The target is the FAD-binding PCMH-type domain of UDP-N-acetylenolpyruvoylglucosamine reductase from Corynebacterium jeikeium.

Target sequence: IGAAPAGVVECSSAEAVAQVVSFLDAHTQPLLIVGGGSNLVVGEGDEVSQLVVVLMSAGGGEGGVDKKGAAEKSAEGDVMIDRETGVVRAFAGVEWDQLVAATVEAGLGGLECLSGIPGSVGATPVQNVGAYGAEVAQVLRRVQLYDRTRGELEWVDPSALDLGYRYSNLKFTSRAVVTAVEFQLTTD

Starting minibinder: MSSSEIKIKMSEKLMKKILQKAIEEGNVEKLLEAAMFFMAYWPNASEEFKKEMTEAVKEFEKKNR

Predicted complex (target, then binder):
């Protein structure tokens, strides 16, 4: 990457994303949303240097915080698993493979064929991630979006995303930001 | 919102630009919002910058009340 962005803001919750993006939009500051620690920043020289990157990440330790106990680094608030219903909800900044592992440990079926795919939870509905004949669309229950036009967080049904092979209507646009994803997995 | 959920790594030059734009627009609410946001979420701001920002907001408020 040839040019550095003007700034980076790390957000570890949907509310943090909404607050930061609404602030940057209110002040007409150009921004680029990046999830899960992706370092792909695309730009042409000066244009990249004018962007603020909004980075969604779960429990990042790079803020200079010394670690004392493993419990203090938990991403537990970032993932909710209901073993009785099979409903799983995760912040968009959670690493995908970490989520898959957690659902397998919980005895829930539906994501195991998607193990090992790099990236964040938030990227999966954007591209309708798939492998081995399975796609996220098959188990997607709801997606939480921050709508930059309305300035509000809302949960939407997957039918609103026009999901297809490696596609959603969120791909190639920055008007809506995925902040959380909810799955319906099998309990057997 | 705790400081651990929002971490800002922006240059002082960019932050001054945002503040200055609000001043040029005569928009006290935008200026206060930006100053408070940077003070709350930018733990690595220099003490000199923090003092300058606070003074600029106070002077701007006095002149535009």
């Amino acid at each position: 990457i040839g040019a550095a962005p003007a700034g980076v803001v790390e957000c570890s919750s949907a509310e943090a994303v909404a607050q930061v993006v609404s602030f940057l939009d209110a002040h007409t500051q150009p921004l680029l949303i990046v999830g899960g620690g992706s370092n792909l920043v695309v730009g042409e020289g000066d244009e990249v240097s004018q962007l603020v990157v909004v980075l969604m990440s779960a429990g990042g330790g790079e803020g200079g915080v010394d670690k004392k106990g493993a419990a203090e680094k938990s991403a537990e608030g970032d993932v909710m698993i209901d073993r009785e219903t099979g409903v799983v909800r995760a912040f968009a900044g959670v690493e995908w493979d970490q989520l898959v592992a957690a659902t397998v440990e919980a005895g829930l079926g539906g994501l195991e064929c998607l193990s090992g795919i790099p990236g964040s939870v938030g990227a999966t509905p954007v591209q309708n991630v798939g492998a081995y004949g399975a796609e996220v669309a098959q188990v997607l229950r709801r997606v939480q979006l921050y709508d930059r036009t309305r300035g509000e967080l809302e949960w939407v049904d997957p039918s609103a995303l026009d999901l297809g092979y490696r596609y959603s209507n969120l791909k190639f646009t920055s008007r809506a930001v995925v902040t959380a994803v909810e799955f319906q997995l099998t309990t057997d | 919102m705790s400081s651990s959920e929002i971490k800002i790594k922006m240059s002082e030059k960019l932050m001054k630009k945002i503040l200055q734009k609000a001043i040029e627009e005569g928009n006290v609410e935008k200026l206060l919002e930006a100053a408070m946001f940077f003070m709350a979420y930018w733990p690595n701001a220099s003490e000199e910058f923090k003092k300058e920002m606070t003074e600029a907001v106070k002077e701007f408020e006095k002149k535009n009340r």

Every structure and binding effect described here is computed rather than measured.

What does Y41E do to the starting design, our first reference? The binder's Y41, in its second helix, lies against target Q19 and hydrogen bonds to it. The replacement is expected to reduce affinity, and the candidate has no reliable placement on the target. Glutamate can accept hydrogen bonds, but it probably lacks the reach and broad ring surface that suit tyrosine here.

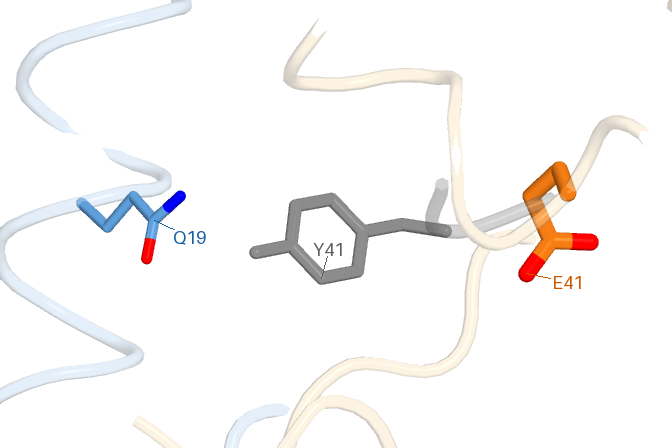
Y41E near target Q19, overlaid on the reference pose, with the old side chain gray, the new one orange and target residues blue. In every panel, a dashed line is a polar contact in that particular model; only those that persist from model to model count as bonds in the text.

How does M1V+E5I+F38L compare? The binder's M1 rests on target E15 and A16, E5 hydrogen bonds to target S12 through the backbone and also to S13, and F38 meets target F23. This candidate ranks lower, and its docking is uncertain. Losing a polar side chain beside the serines or an aromatic partner for F23 could each be responsible.

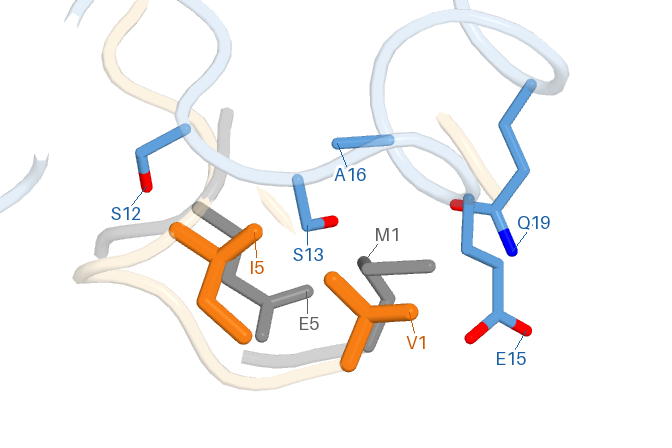
E5I and M1V with target S12, S13, E15, A16 and Q19.

What about M1N+M39F+A45I? Of these binder residues, only M1 consistently touches the target, at E15 and A16. Predicted affinity is essentially unchanged, and the reference stays. None of the new side chains holds a contact, which suggests that the terminal methionine's packing is dispensable.

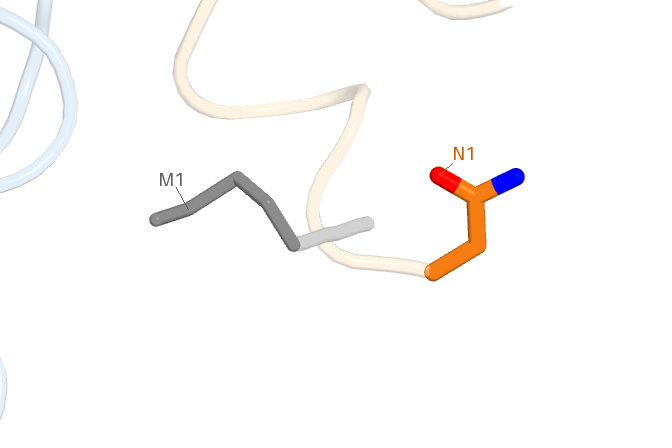
M1N, with the old binder overlaid on the new pose and no target residue close enough to draw.

How does K9M+F37D fare? In the binder's strand, K9 pairs its backbone with target V8 and forms a salt bridge with E10, while F37, in the second helix, covers target V20 and F23. The calculation disfavors the pair and finds no dependable binding mode. Aspartate against a hydrophobic patch is the likelier culprit, since burying a charge is costly, but the salt bridge is removed too.

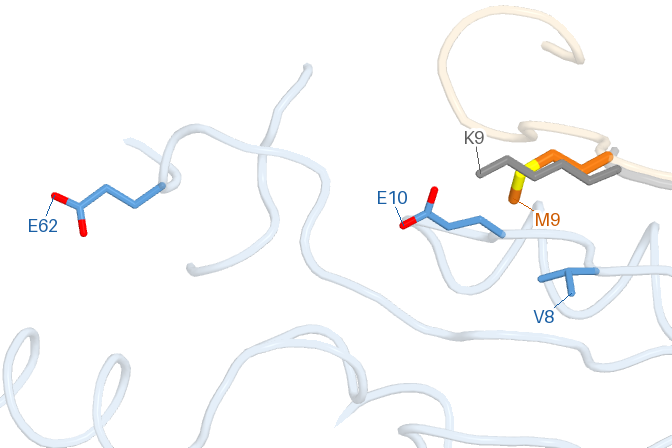
K9M with target V8, E10 and E62.

What follows from S4K+E33A+E61A? The binder's S4 grazes target S12, E33 lies along target F23 and hydrogen bonds to H27, and E61 has no lasting partner on the target. The result is a poorer predicted binder whose position is unresolved. Alanine cannot supply the side-chain hydrogen bond to H27, a plausible cause, though not an isolated one.

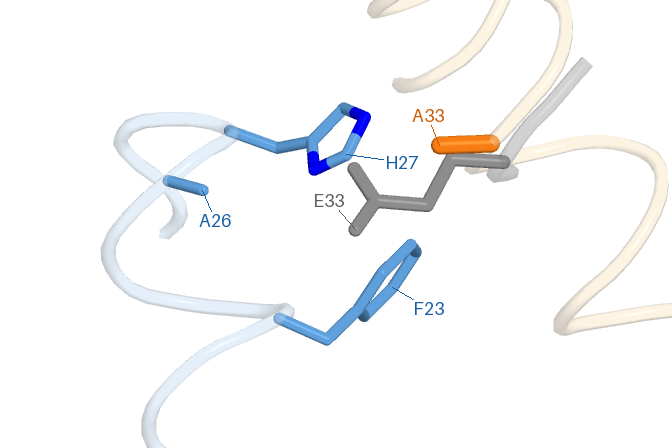
E33A with target F23, A26 and H27.

What happens with L14Y alone? L14, in the binder's first helix, sits against target A6. The candidate ranks lower and cannot be docked with any certainty. A rigid ring with a polar tip may fit poorly in the space that leucine fills.

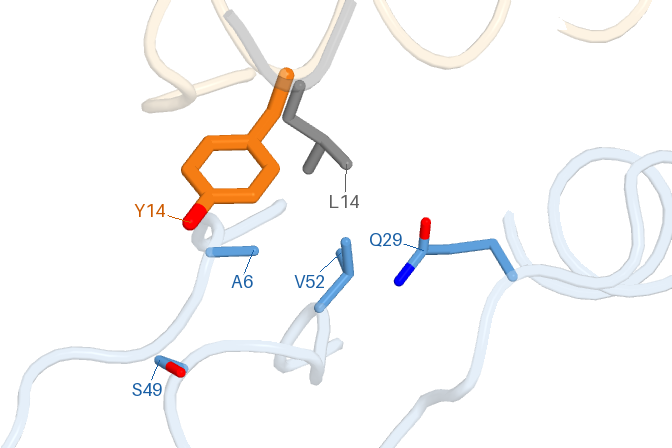
L14Y with target A6, Q29, S49 and V52.

And M10R? M10, on the binder's strand, nestles against target G7 and V52. Affinity is expected to fall, and the model offers no trustworthy arrangement of the complex. Both side chains are long and flexible, but arginine brings a charge that this nonpolar site probably cannot accommodate.

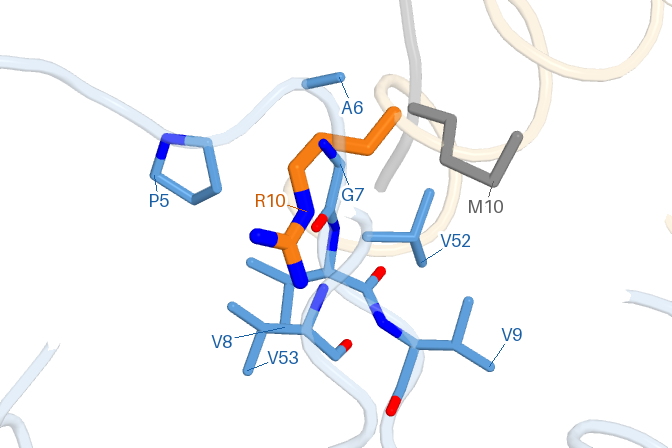
M10R overlaid on the reference pose, with target residues including G7, V9 and V52.

Does M36K make a difference? M36 belongs to the binder's second helix and makes no persistent contact with the target. The replacement is expected to enhance affinity, and the candidate becomes the reference. K36 does not engage the target either, so the contacts leave the gain unexplained.

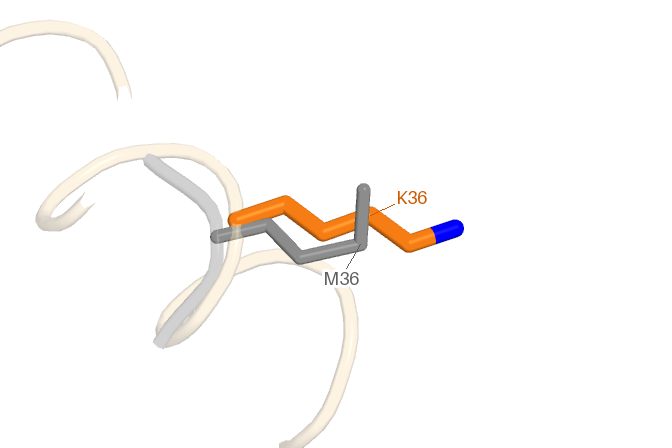
M36K, with no target residue near enough to be shown.

Where does M1S+K30H land? In this reference, the binder's M1 touches target A16 and Q19, while K30, in the second helix, leans on target H27 and hydrogen bonds to the backbone of A26. The calculation disfavors this candidate. S1 lets go of the target, and H30 keeps the H27 contact but loses the hydrogen bond. Since position 1 gave up its contacts earlier at no apparent cost, histidine's shorter reach is the more likely cause.

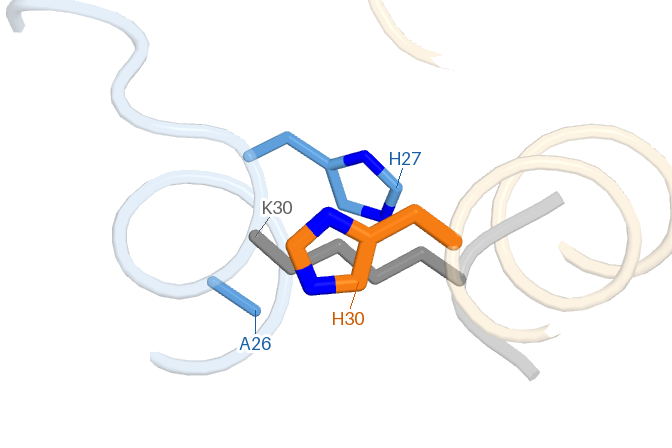
K30H with target A26 and H27.

What should we expect of I8V+W42A? I8, in the binder's strand, contacts target V9, whereas the loop residue W42 has no regular target partner. This is a better predicted binder and takes over as the reference, with M36K retained. The binder's V8 still meets target V9, and A42 makes no stable contact. Elsewhere, binder I6 gains contact with target Q19, and the K9 salt bridge to target E10 reappears. The smaller side chains may let the strand settle more closely, though neither can take the credit alone.

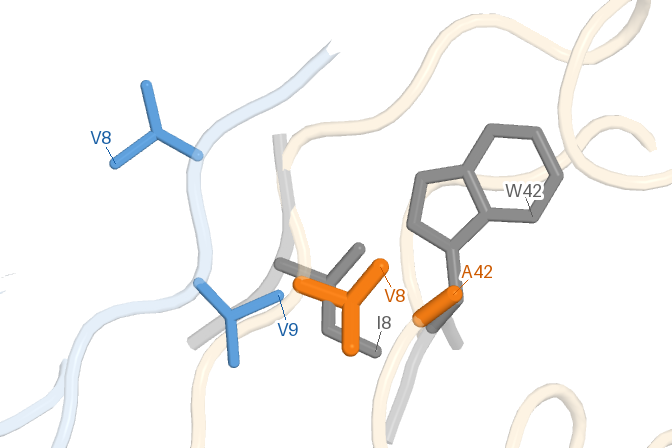
I8V and W42A with target V8 and V9.

How would E5W+Y41M behave? The binder's E5 hydrogen bonds to target S12 and S13, and Y41 to target Q19. The candidate ranks far lower. W5 loses hold of the target, M41 only brushes Q19 and V20, and the binder shifts. Its I18 picks up target F23, but M1 leaves target E15 and A16, and I6 also leaves A16. The lost hydrogen bonds probably helped position both the strand and the helix.

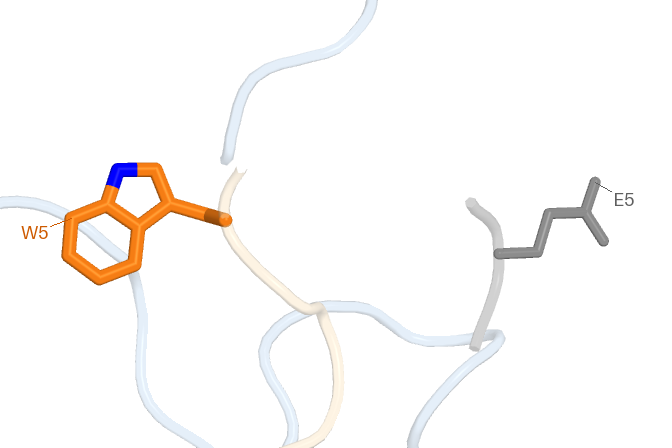
E5W, with the old binder overlaid on the new pose and no target residue within drawing range.

What comes of K7A+E33K+F37W? The binder's K7 pairs through its backbone with target E10, E33 contacts target F23 and hydrogen bonds to H27, and F37 covers target V20 and F23. A large drop in affinity is predicted. A7 preserves the backbone pairing and W37 keeps the same partners, but K33 loses H27 and scarcely reaches F23. As with E33A, suspicion falls on removing the glutamate, although tryptophan's bulk or the loss of K7 could contribute.

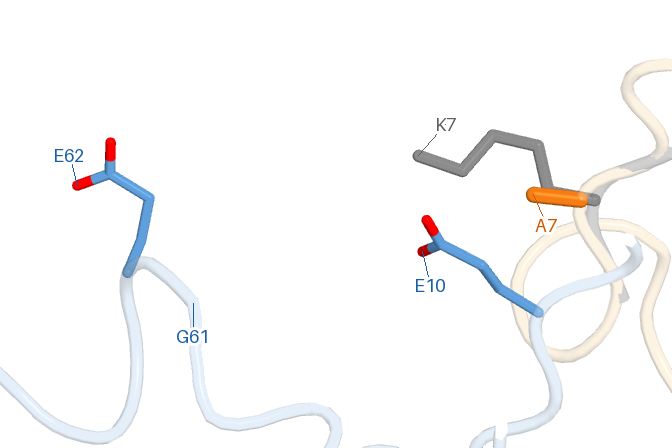
K7A with target E10, G61 and E62.

How is I6T+F38W+Y41W received? The binder's I6 fits against target A16, Q19 and V20, F38 meets target F23, and Y41 lies against target Q19 and hydrogen bonds to it. This is a much poorer predicted binder, with no convincing placement. Threonine puts a hydroxyl on a largely nonpolar surface, and the tryptophans may crowd the helix face, but their effects cannot be separated.

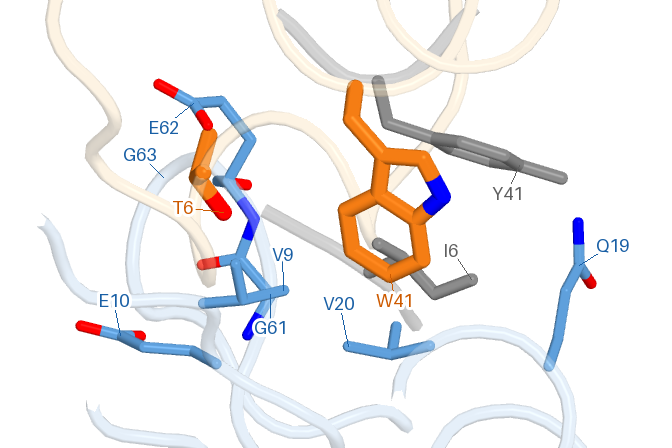
I6T and Y41W overlaid on the reference pose, with target residues including V9, E10, Q19 and V20.

What does K9Y+K16R+L32R bring? The binder's K9 has its backbone pairing with target V8 and its salt bridge with E10, while K16 and L32 have no sustained target contacts. The calculation favors this candidate, and all three replacements pass into the reference. Y9 keeps the backbone pairing and lays its ring against E10, while neither arginine engages the target. The salt bridge thus appears replaceable. The gain could come from the ring's packing or from the arginines acting indirectly.

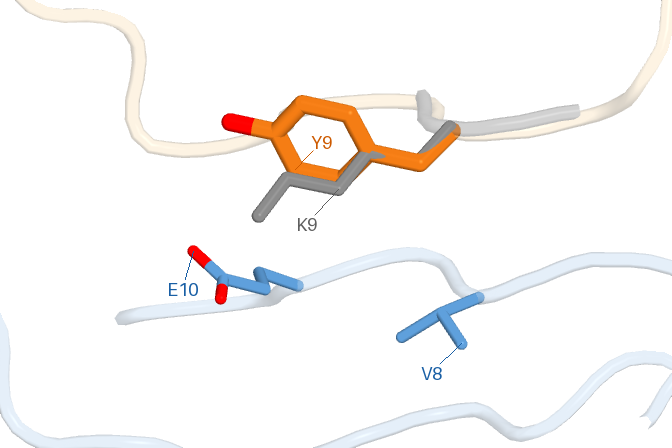
K9Y with target V8 and E10.

How does S11W+L14M measure up? The binder's loop residue S11 skims target A6, and L14 rests against the same alanine. The candidate ranks lower. W11 finds no lasting partner, while M14 forms a backbone hydrogen bond with target A6 and reaches V9 and V52. Binder Y9 adds a hydrogen bond to target E10, and binder M10 and K13 pick up target P5 and A6, respectively. However, M10 loses target V52 and F38 loses target F23, so the new contacts may come at the expense of more valuable hydrophobic ones.

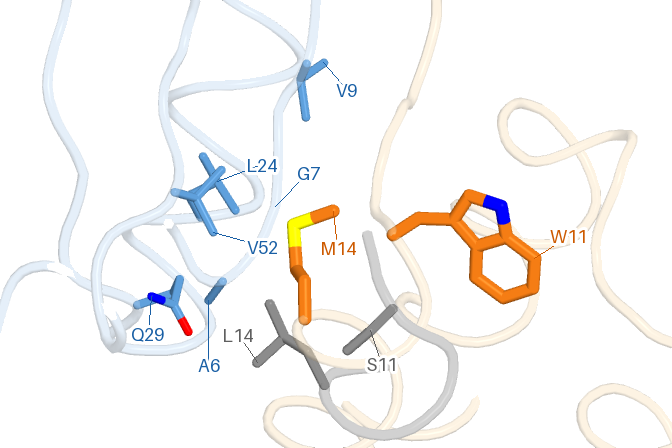
L14M and S11W with target residues including A6, V9 and V52.

What about S11Y by itself? Again the replaced binder serine has only a glancing contact with target A6. This replacement is expected to reduce affinity. Yet Y11 lies against A6 and forms a backbone hydrogen bond with it, and binder L14 gains target Q29. These contacts do not account for the loss, though both aromatics tried here could be straining a loop better suited to a small residue.

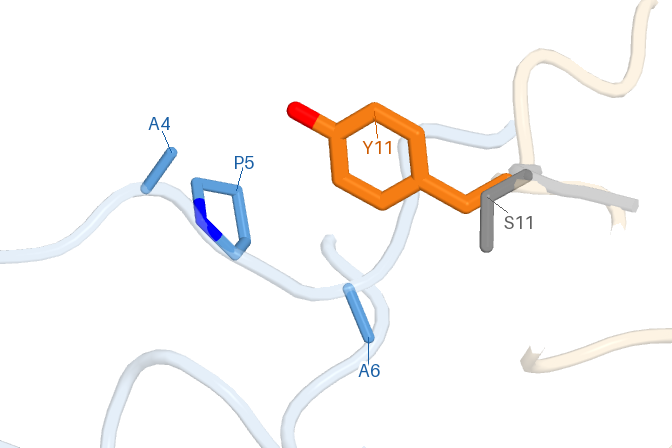
S11Y with target A4, P5 and A6.

Does reversing a charge with E24R matter? E24, in the binder's first helix, has no enduring contact with the target. The candidate ranks about level with the reference and is not adopted. R24 is similarly unengaged, which probably explains the indifference.

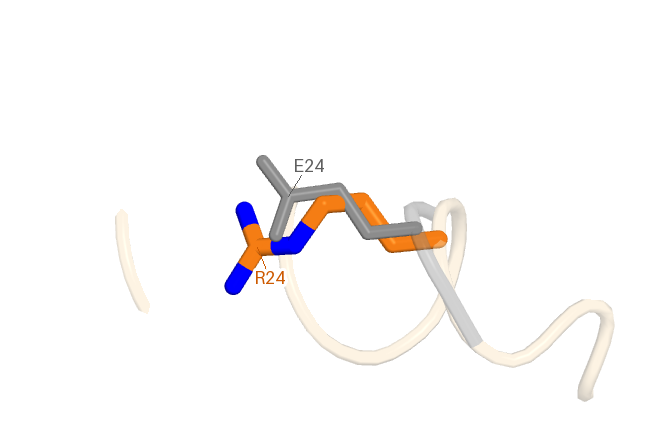
E24R, with no target residue close enough to appear.

The best design overall is therefore I8V+K9Y+K16R+L32R+M36K+W42A. It is a far better predicted binder than the start, and its interface is modelled with confidence.

Final sequence: MSSSEIKVYMSEKLMRKILQKAIEEGNVEKLREAAKFFMAYAPNASEEFKKEMTEAVKEFEKKNR

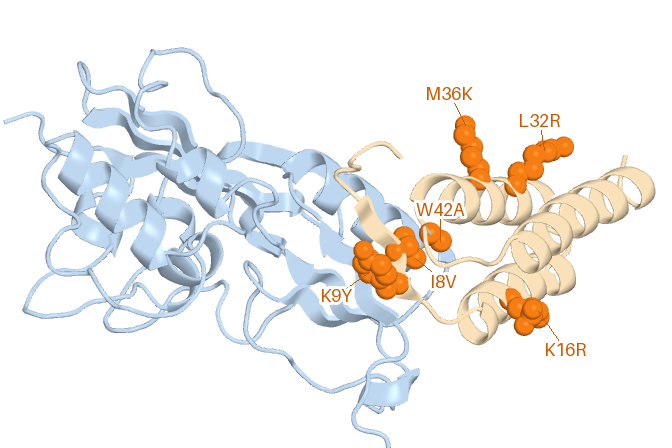
The final complex, with the target pale blue, the binder pale orange and side chains that differ from the start as orange spheres.

What, then, does this target want from a binder? The predictions favor a strand running alongside the target's own, with binder positions 5, 7 and 9 making backbone hydrogen bonds to target S12, E10 and V8. They favor nonpolar side chains at binder I6 for target A16, Q19 and V20, at V8 for target V9, at M10 for target V52 and at L14 for target A6. Tyrosine at position 9 can stand in for the salt bridge to target E10.

Against the target's helix, the favored binder gathers A34, F37 and F38 around target F23, with F37 also covering V20 and I18 meeting H27. Hydrogen bonds border this patch, from binder E5 to target S13, K30 to the A26 backbone, E33 to H27 and Y41 to Q19. Away from the contacts, trading hydrophobic residues at binder positions 32, 36 and 42 for charged or small ones accompanies the predicted gains.

The calculations argue against arginine at binder position 10, glutamate at 41 and aromatics at 11 or 14. Less certainly, because the evidence comes from combined replacements, they discourage a charge at 37, tryptophans along the helix face and removal of the bordering hydrogen bonds.